# Substitutions at the interface of a minibinder with monoacylglycerol lipase

The target was a monoacylglycerol lipase from Herpetosiphon.

Target sequence: MEHTTATFTGGNNTTIFYQTWRPAAPKATVVVVHGYAEHSGRYQHVAEALVAANYSVWALDHRGHGQSQGNRATVKHFDEFVNDLASFVRLVRDKEPNGPLFMLGHSMGGLISTLYTLDYGHNLHGLVLTGPAFKVDATTPKVVVKVGAFISKFLPNLPVAPFDPQWNSRDPKVVEAFKADPLNYKGGIKAQMGTSMINATKVIDQRAHEISLPVLLLQGLADRLVSPAGAMHAFGLFKSQDKTLHSYPGLYHEVLNEPEQTTLIPLVIEWLDAHMA

Starting binder sequence: MLEDFTFPLRDRSSTDDPNERMAEALRRFLEMVRNGELDISYEYEISPADDPNKIRLRPRRRA

Folding the sequences together gives this model.
């Protein structure tokens, strides 16, 4: 297995970090798109399983995350994440010109991946989503949303909502590792980030019916960080004839970091193998 | 061995769009899980049925 790290220039001259895990003879490529407050390094165990199945794995750190430049855990316009991902996929295809290209997006990375797919889905053989952040205001009062939008205009970096990693996984080692990792953002959700994400989810509501490629969606039903109802609603609206939702009563947000990962990661690989044609 | 089954989408939807009807059926599915009306020891695989007015629901044992 070959592991490399490098950078590319994203939008607004922002340096974007990425890493790769590659087998000697890759049969296809998976682009991994991480979620809010985390980074690509948290997917090493997923990448190792994919490489063992002869997939090349490429994963960026979003602007403001991990080892990338940018204002920490925020963005002025949500489409900046999507534009960086589009540039990254072009780089990936230049280096991995053969075989199918898949995308695996988690949480906010699922939102970013789906927005990418709306305009660039012709580049992808399939889309895998885990706990996608299609509805992030399900439990937030309308007054708090309106106040956050106002604050975002004048104090964009003000933390306005807490984030509790205990709901990431039922495995306490995962929660403790998140807290201990200096590359994770551990502050409150910044006003501009929250508003940008809420606005981006409206695009999903409006354009979900345009998604037509094969989709696999894995959703924990005890997820307290993103709405399972939002993921299921958007999944239902996807026009894809080949779409499969796996729902997991009792599982938290990071289904590939839950104790059940020993079953769920092979399930993802089996799905990818079935979509190689 | 658990068997696949399908169930009809409800005709009370105000839309003819089968994807909108699927989205409504999934909302009801989630309510059934939360209300204890489905066995939560299973995982549920959900996909379109051949009939656009139905969805395929496949309960699967947790390994």

All structures, and all judgments of whether binding rose, fell or held steady, were computed rather than measured.

## The first helix and the C-terminal tail

The binder bearing N19V and R62Q was predicted to engage the target far less tightly than the parent sequence, at this stage the starting design. In the parent, N19 of the binder's first helix lay against target L237, while R62 in the tail formed a hydrogen bond to the backbone of target P249. Valine is branched at its β-carbon and a poor helix former, and glutamine is shorter than arginine and uncharged. The mutant could not be placed reliably on the target, so its contacts were unknown and neither substitution could be singled out.

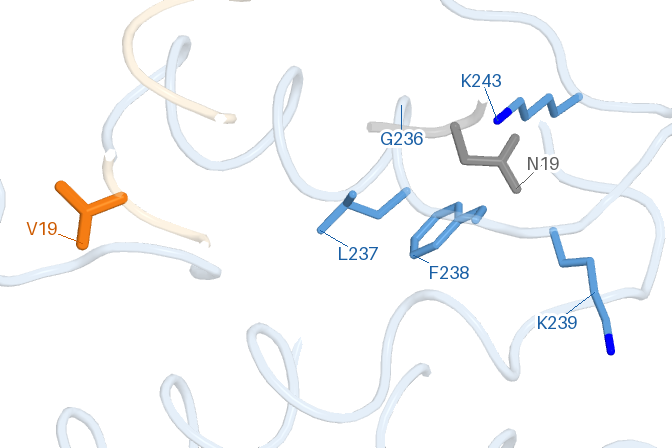
N19V overlaid on the parent's pose near target L237, F238 and K243, with the old side chain in gray, the new one in orange and target residues in blue. Each close-up shows one of several predicted models, with close polar atoms joined by dashes; the discussion ignores those that don't recur across predictions.

Upon substitution of L26I and A63R, the complex was predicted to form much less readily. Binder L26 had projected from the helix onto a hydrophobic patch of target M232, F235 and L245, and the terminal A63 had rested on target T263. No dependable binding mode emerged. Isoleucine preserves the size of leucine but moves the branch toward the backbone, which may have spoiled the fit, although the long, charged arginine at the terminus could also have contributed.

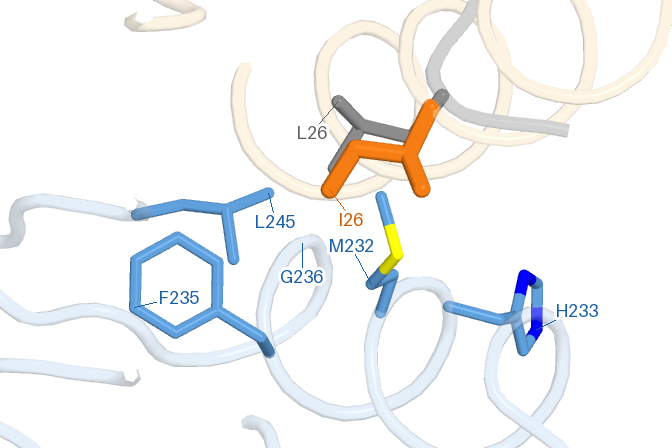
L26I beside target M232, F235 and L245.

## The second strand and the helix face

The next mutant carried E45T and P48D, which were predicted to hurt binding severely. Both positions belonged to the binder's second strand, which paired with the target strand through backbone hydrogen bonds from binder Y44 and I46 to target S247 and L245, respectively. E45 had lain across target T244 and H246, and P48 against target K243. Threonine generally suits a strand, and aspartate might have complemented the lysine, yet the mutant's position on the target was uncertain. The reach of glutamate or the rigidity of proline may have mattered more.

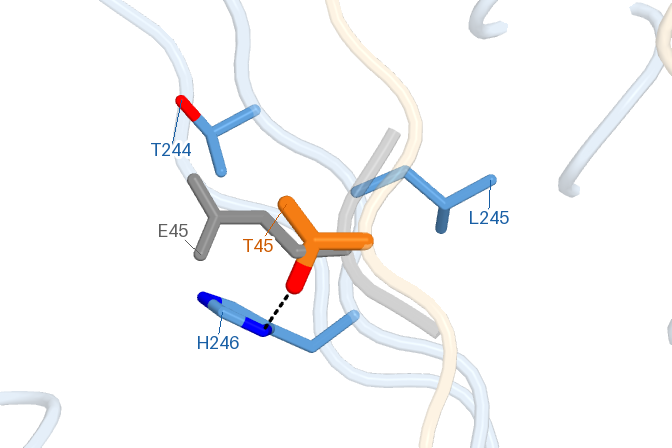
E45T opposite target T244, L245 and H246.

For A23E with R34Y, the prediction was essentially no change in binding. Binder A23 had faced H233, G236 and L237 on the target helix, and glutamate kept these contacts while adding a hydrogen bond to H233. Further along the binder helix, R34 had only grazed target P228, whereas tyrosine formed a hydrogen bond to the backbone of target L221. Binder N19 also gained a bond to the backbone of target F238, but L26 lost contact with target L245. The new polar interactions may have been offset by poorer packing or by the cost of shedding water. Neither substitution was carried forward.

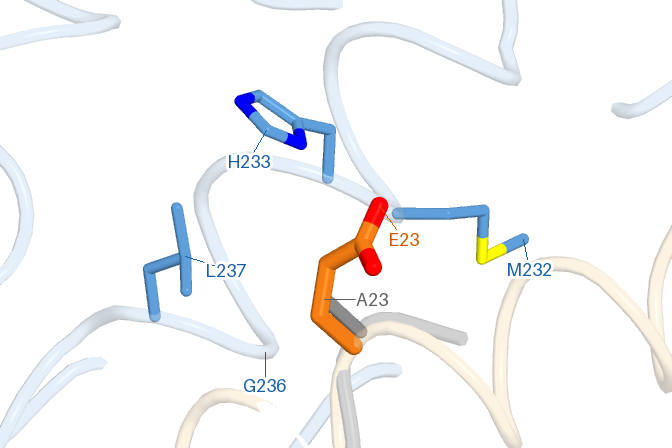
A23E facing target H233, G236 and L237.

The predicted effect of A23Q and L30I on target engagement was a large reduction. These substitutions replaced the alanine facing target H233, G236 and L237 and a helix leucine that had nestled among target L221, A229 and M232. The model gave no trustworthy arrangement of the two chains. Since the similarly sized glutamate had been accommodated at position 23, β-branching at position 30 was a plausible cause, but the two changes were not tested separately.

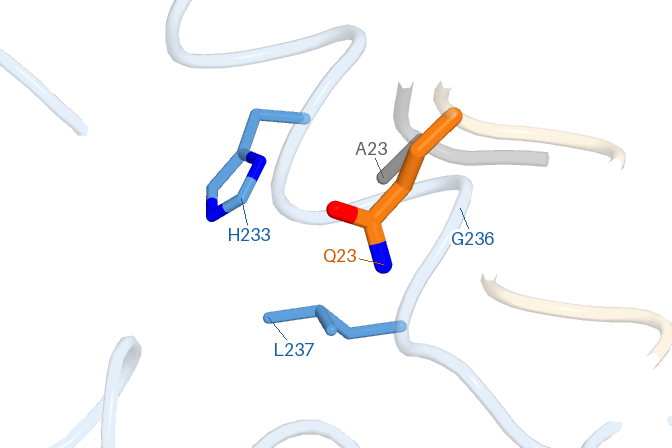
A23Q alongside target H233, G236 and L237.

## The connecting loop and its flanking elements

The binder bearing F29L and I40Y was expected to hold the target far more weakly than the parent sequence did. F29 in the binder helix had contacted target M232, and I40 in the following loop had leaned on target P249. Leucine removed a broad aromatic face of the kind that associates well with methionine, while tyrosine added bulk to the loop. The resulting complex was too uncertain for its contacts to be read.

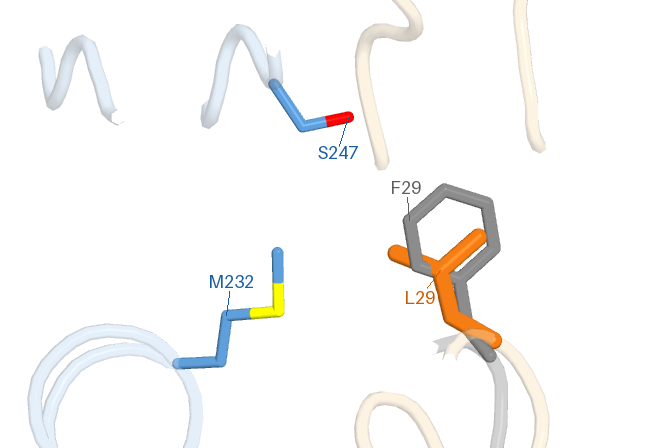
F29L superimposed on the parent's pose near target M232 and S247.

When F29L was combined with I40R, the complex was again predicted to form much less readily. This time a flexible, charged residue replaced the isoleucine next to target P249, and again no reliable pose was found. The shared loss of F29 from target M232 offered the simplest explanation for both mutants. However, tyrosine and arginine are both large, and each might independently have been unsuitable at position 40.

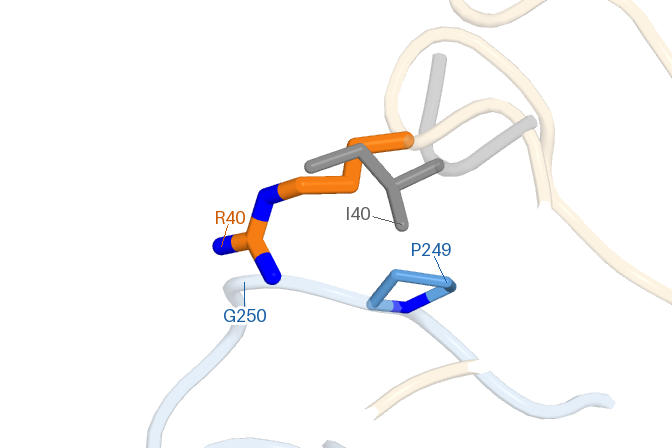
I40R near target P249 and G250.

Another mutant paired D4E with I40T, and these were predicted to help binding. Position 4, in the binder's first strand, made no persistent contact with the target as either aspartate or glutamate. T40 lay against target P249 as I40 had, retaining β-branching in a smaller, more polar side chain. The contacts at these positions did not explain the gain, which could not be assigned to either substitution. Both were retained, and this mutant became the parent sequence.

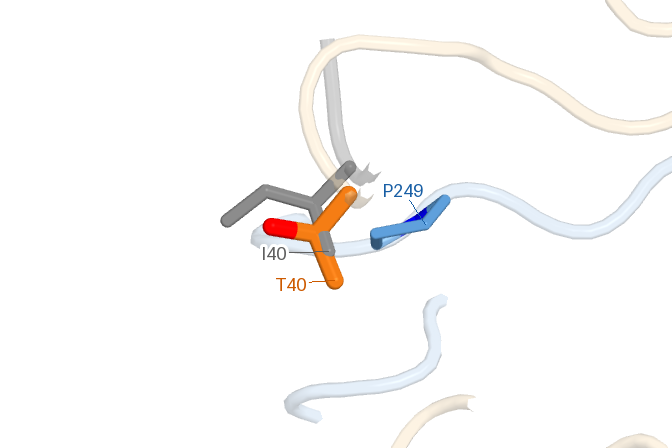
I40T next to target P249.

The outcome for L30G with E43Y was, in brief, weaker predicted binding than that of the new parent. There, binder L30 had filled the space among target L221, P228, A229 and M232, whereas glycine only brushed M232. Tyrosine at position 43 of the binder strand rested on target Y248, as glutamate had. Elsewhere, binder N19 gained contact with target K239, and L26 drew away from target L245. The loss of hydrophobic packing at position 30, together with the tendency of glycine to destabilize helices, was the more likely cause, though E43Y could not be excluded.

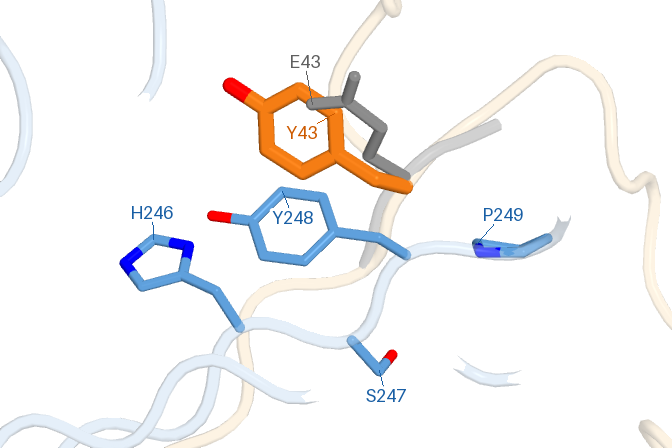
E43Y beside target H246, S247, Y248 and P249.

## The contacts of helix, strand and tail

The computed effect of N19L and L26F was sharply reduced engagement relative to the parent sequence. In this parent, binder N19 both touched target L237 and formed a hydrogen bond to target K243, which a leucine side chain cannot do. Phenylalanine at position 26 placed a larger, rigid ring where leucine had fitted against target M232, F235 and L245. Either change might have disturbed the seating of the helix, and no credible pose was obtained.

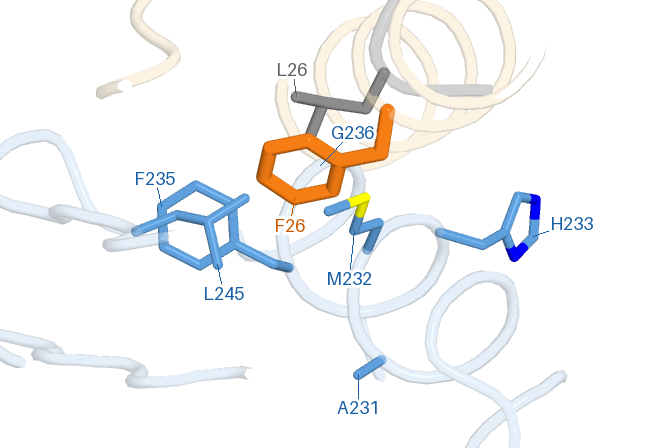
L26F overlaid on the parent's pose among target M232, F235, G236 and L245.

The binder bearing L26F and S47R was likewise predicted to engage the target far less tightly than the parent. Here the contacts could be examined. F26 still met target M232 and F235 but touched G236 in place of L245. In the binder strand, S47 had scarcely reached target K243 and T244, whereas arginine lay against T244. Meanwhile, binder M22 lost contact with target K243, and A23 with target G236. This pattern suggested that the ring had displaced the helix, consistent with the preceding mutant, although L26F was never tested alone.

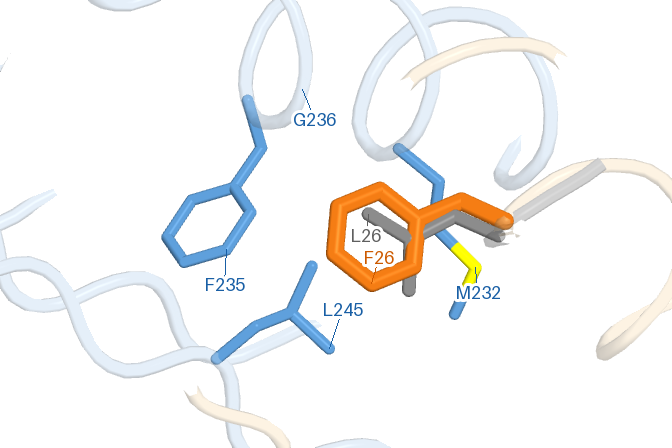
L26F against target M232, F235 and G236, with L245 nearby.

Upon introduction of N19I and E45Y, the complex was expected to form much less readily. Isoleucine removed the amide that had bonded to target K243 beside L237, and tyrosine put an aromatic ring where glutamate had lain over the polar target residues T244 and H246. The mutant had no well-defined placement. Valine, leucine and isoleucine at position 19 had thus all accompanied large predicted losses, hinting that its polarity mattered, but each had come with a second substitution.

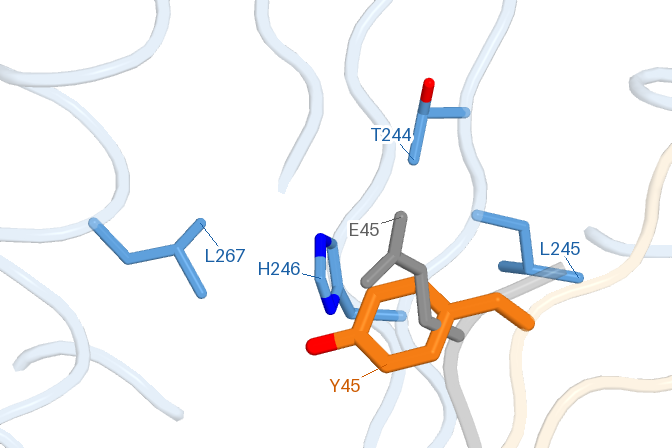
E45Y superimposed on the parent's pose near target T244, H246 and L267.

A further mutant combined M22R and E45P, which were predicted to impair binding greatly. M22 in the binder helix had contacted target F235, G236 and K243, so arginine brought a positive charge to a partly nonpolar site bordered by lysine. Proline at position 45 lacked a backbone amide hydrogen and could have distorted the strand between Y44 and I46, the residues that paired with the target. Both explanations remained inferences, as the pose was unresolved.

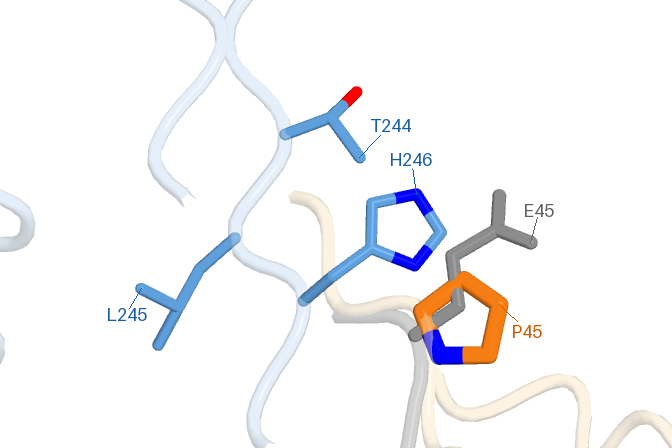
E45P across from target T244, L245 and H246.

For L26Q with E45S, the likely result was much worse binding, according to the prediction. Glutamine introduced a polar amide into the hydrophobic patch of target M232, F235 and L245, and serine was probably too short to cover target T244 and H246 as glutamate had. No convincing complex was modelled, and the two contributions could not be separated.

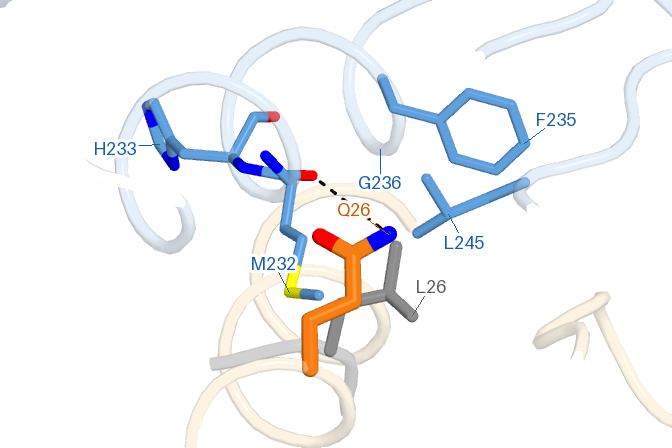
L26Q facing target M232, F235 and L245.

The predicted effect of R27D and R62F on target engagement was an improvement over the parent sequence. R27 in the binder helix had made no lasting target contact, whereas aspartate lay against target H233 and formed a hydrogen bond to it. In the tail, R62 had touched target P249 and bonded to its backbone. Phenylalanine gave up those interactions and settled against target Y248, E260, T263 and L264, where the tyrosine and leucine offered surfaces suited to an aromatic ring. Binder V33 also gained contact with target P249 and E43 a hydrogen bond to target H246, while L30 lost contact with target M232. Either substitution, or both, could have produced the gain, and both were kept.

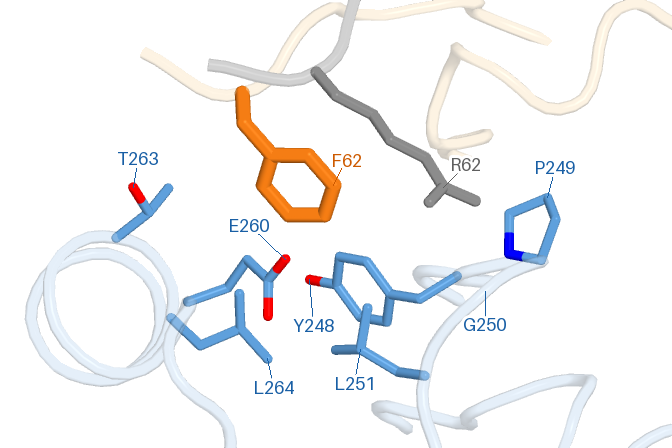
R62F among target Y248, P249, E260, T263 and L264.

## The complete interface

The best design overall carried D4E, R27D, I40T and R62F. It was predicted to bind better than the starting design, and its interface was modelled with confidence.

Final binder sequence: MLEEFTFPLRDRSSTDDPNERMAEALDRFLEMVRNGELDTSYEYEISPADDPNKIRLRPRRFA

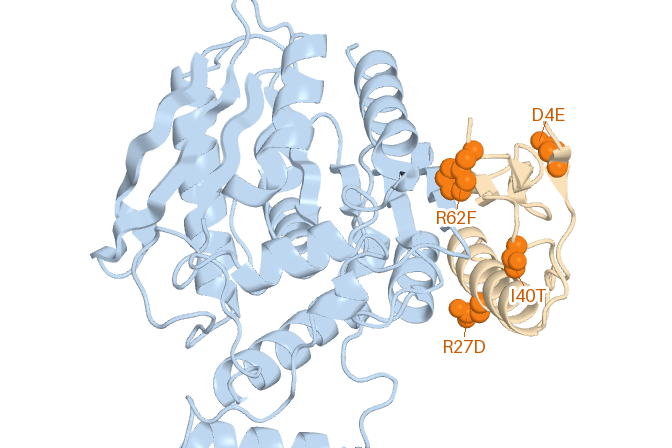
The whole final complex, with the target in pale blue, the binder in pale orange and the side chains that differ from the start as orange spheres.

Because every mutant changed two positions, preferences at individual residues remained inferences. The predictions favored an interface carried by a helix and a paired strand. On the binder helix, they favored leucine at position 26 against target M232 and L245, leucine at 30 against L221, P228 and A229, and retention of M22 and the aromatic F29. Polar partners suited the margins, with binder N19 bonding to target K243 and D27 to H233. Position 23 accommodated alanine or, alongside R34Y, glutamate.

On the strand, the predictions favored preserving the backbone pairing of binder Y44 and I46 with target S247 and L245, together with E43 and E45 around target H246 and P48 beside K243. They also favored a compact residue such as threonine at position 40, next to target P249, and phenylalanine at 62, against Y248 and L264. The changes to avoid, on this computed evidence, were aliphatic residues at 19, arginine at 22, β-branched, aromatic or polar residues at 26, leucine at 29, glycine or isoleucine at 30, bulky residues at 40 and replacement of the glutamate at 45.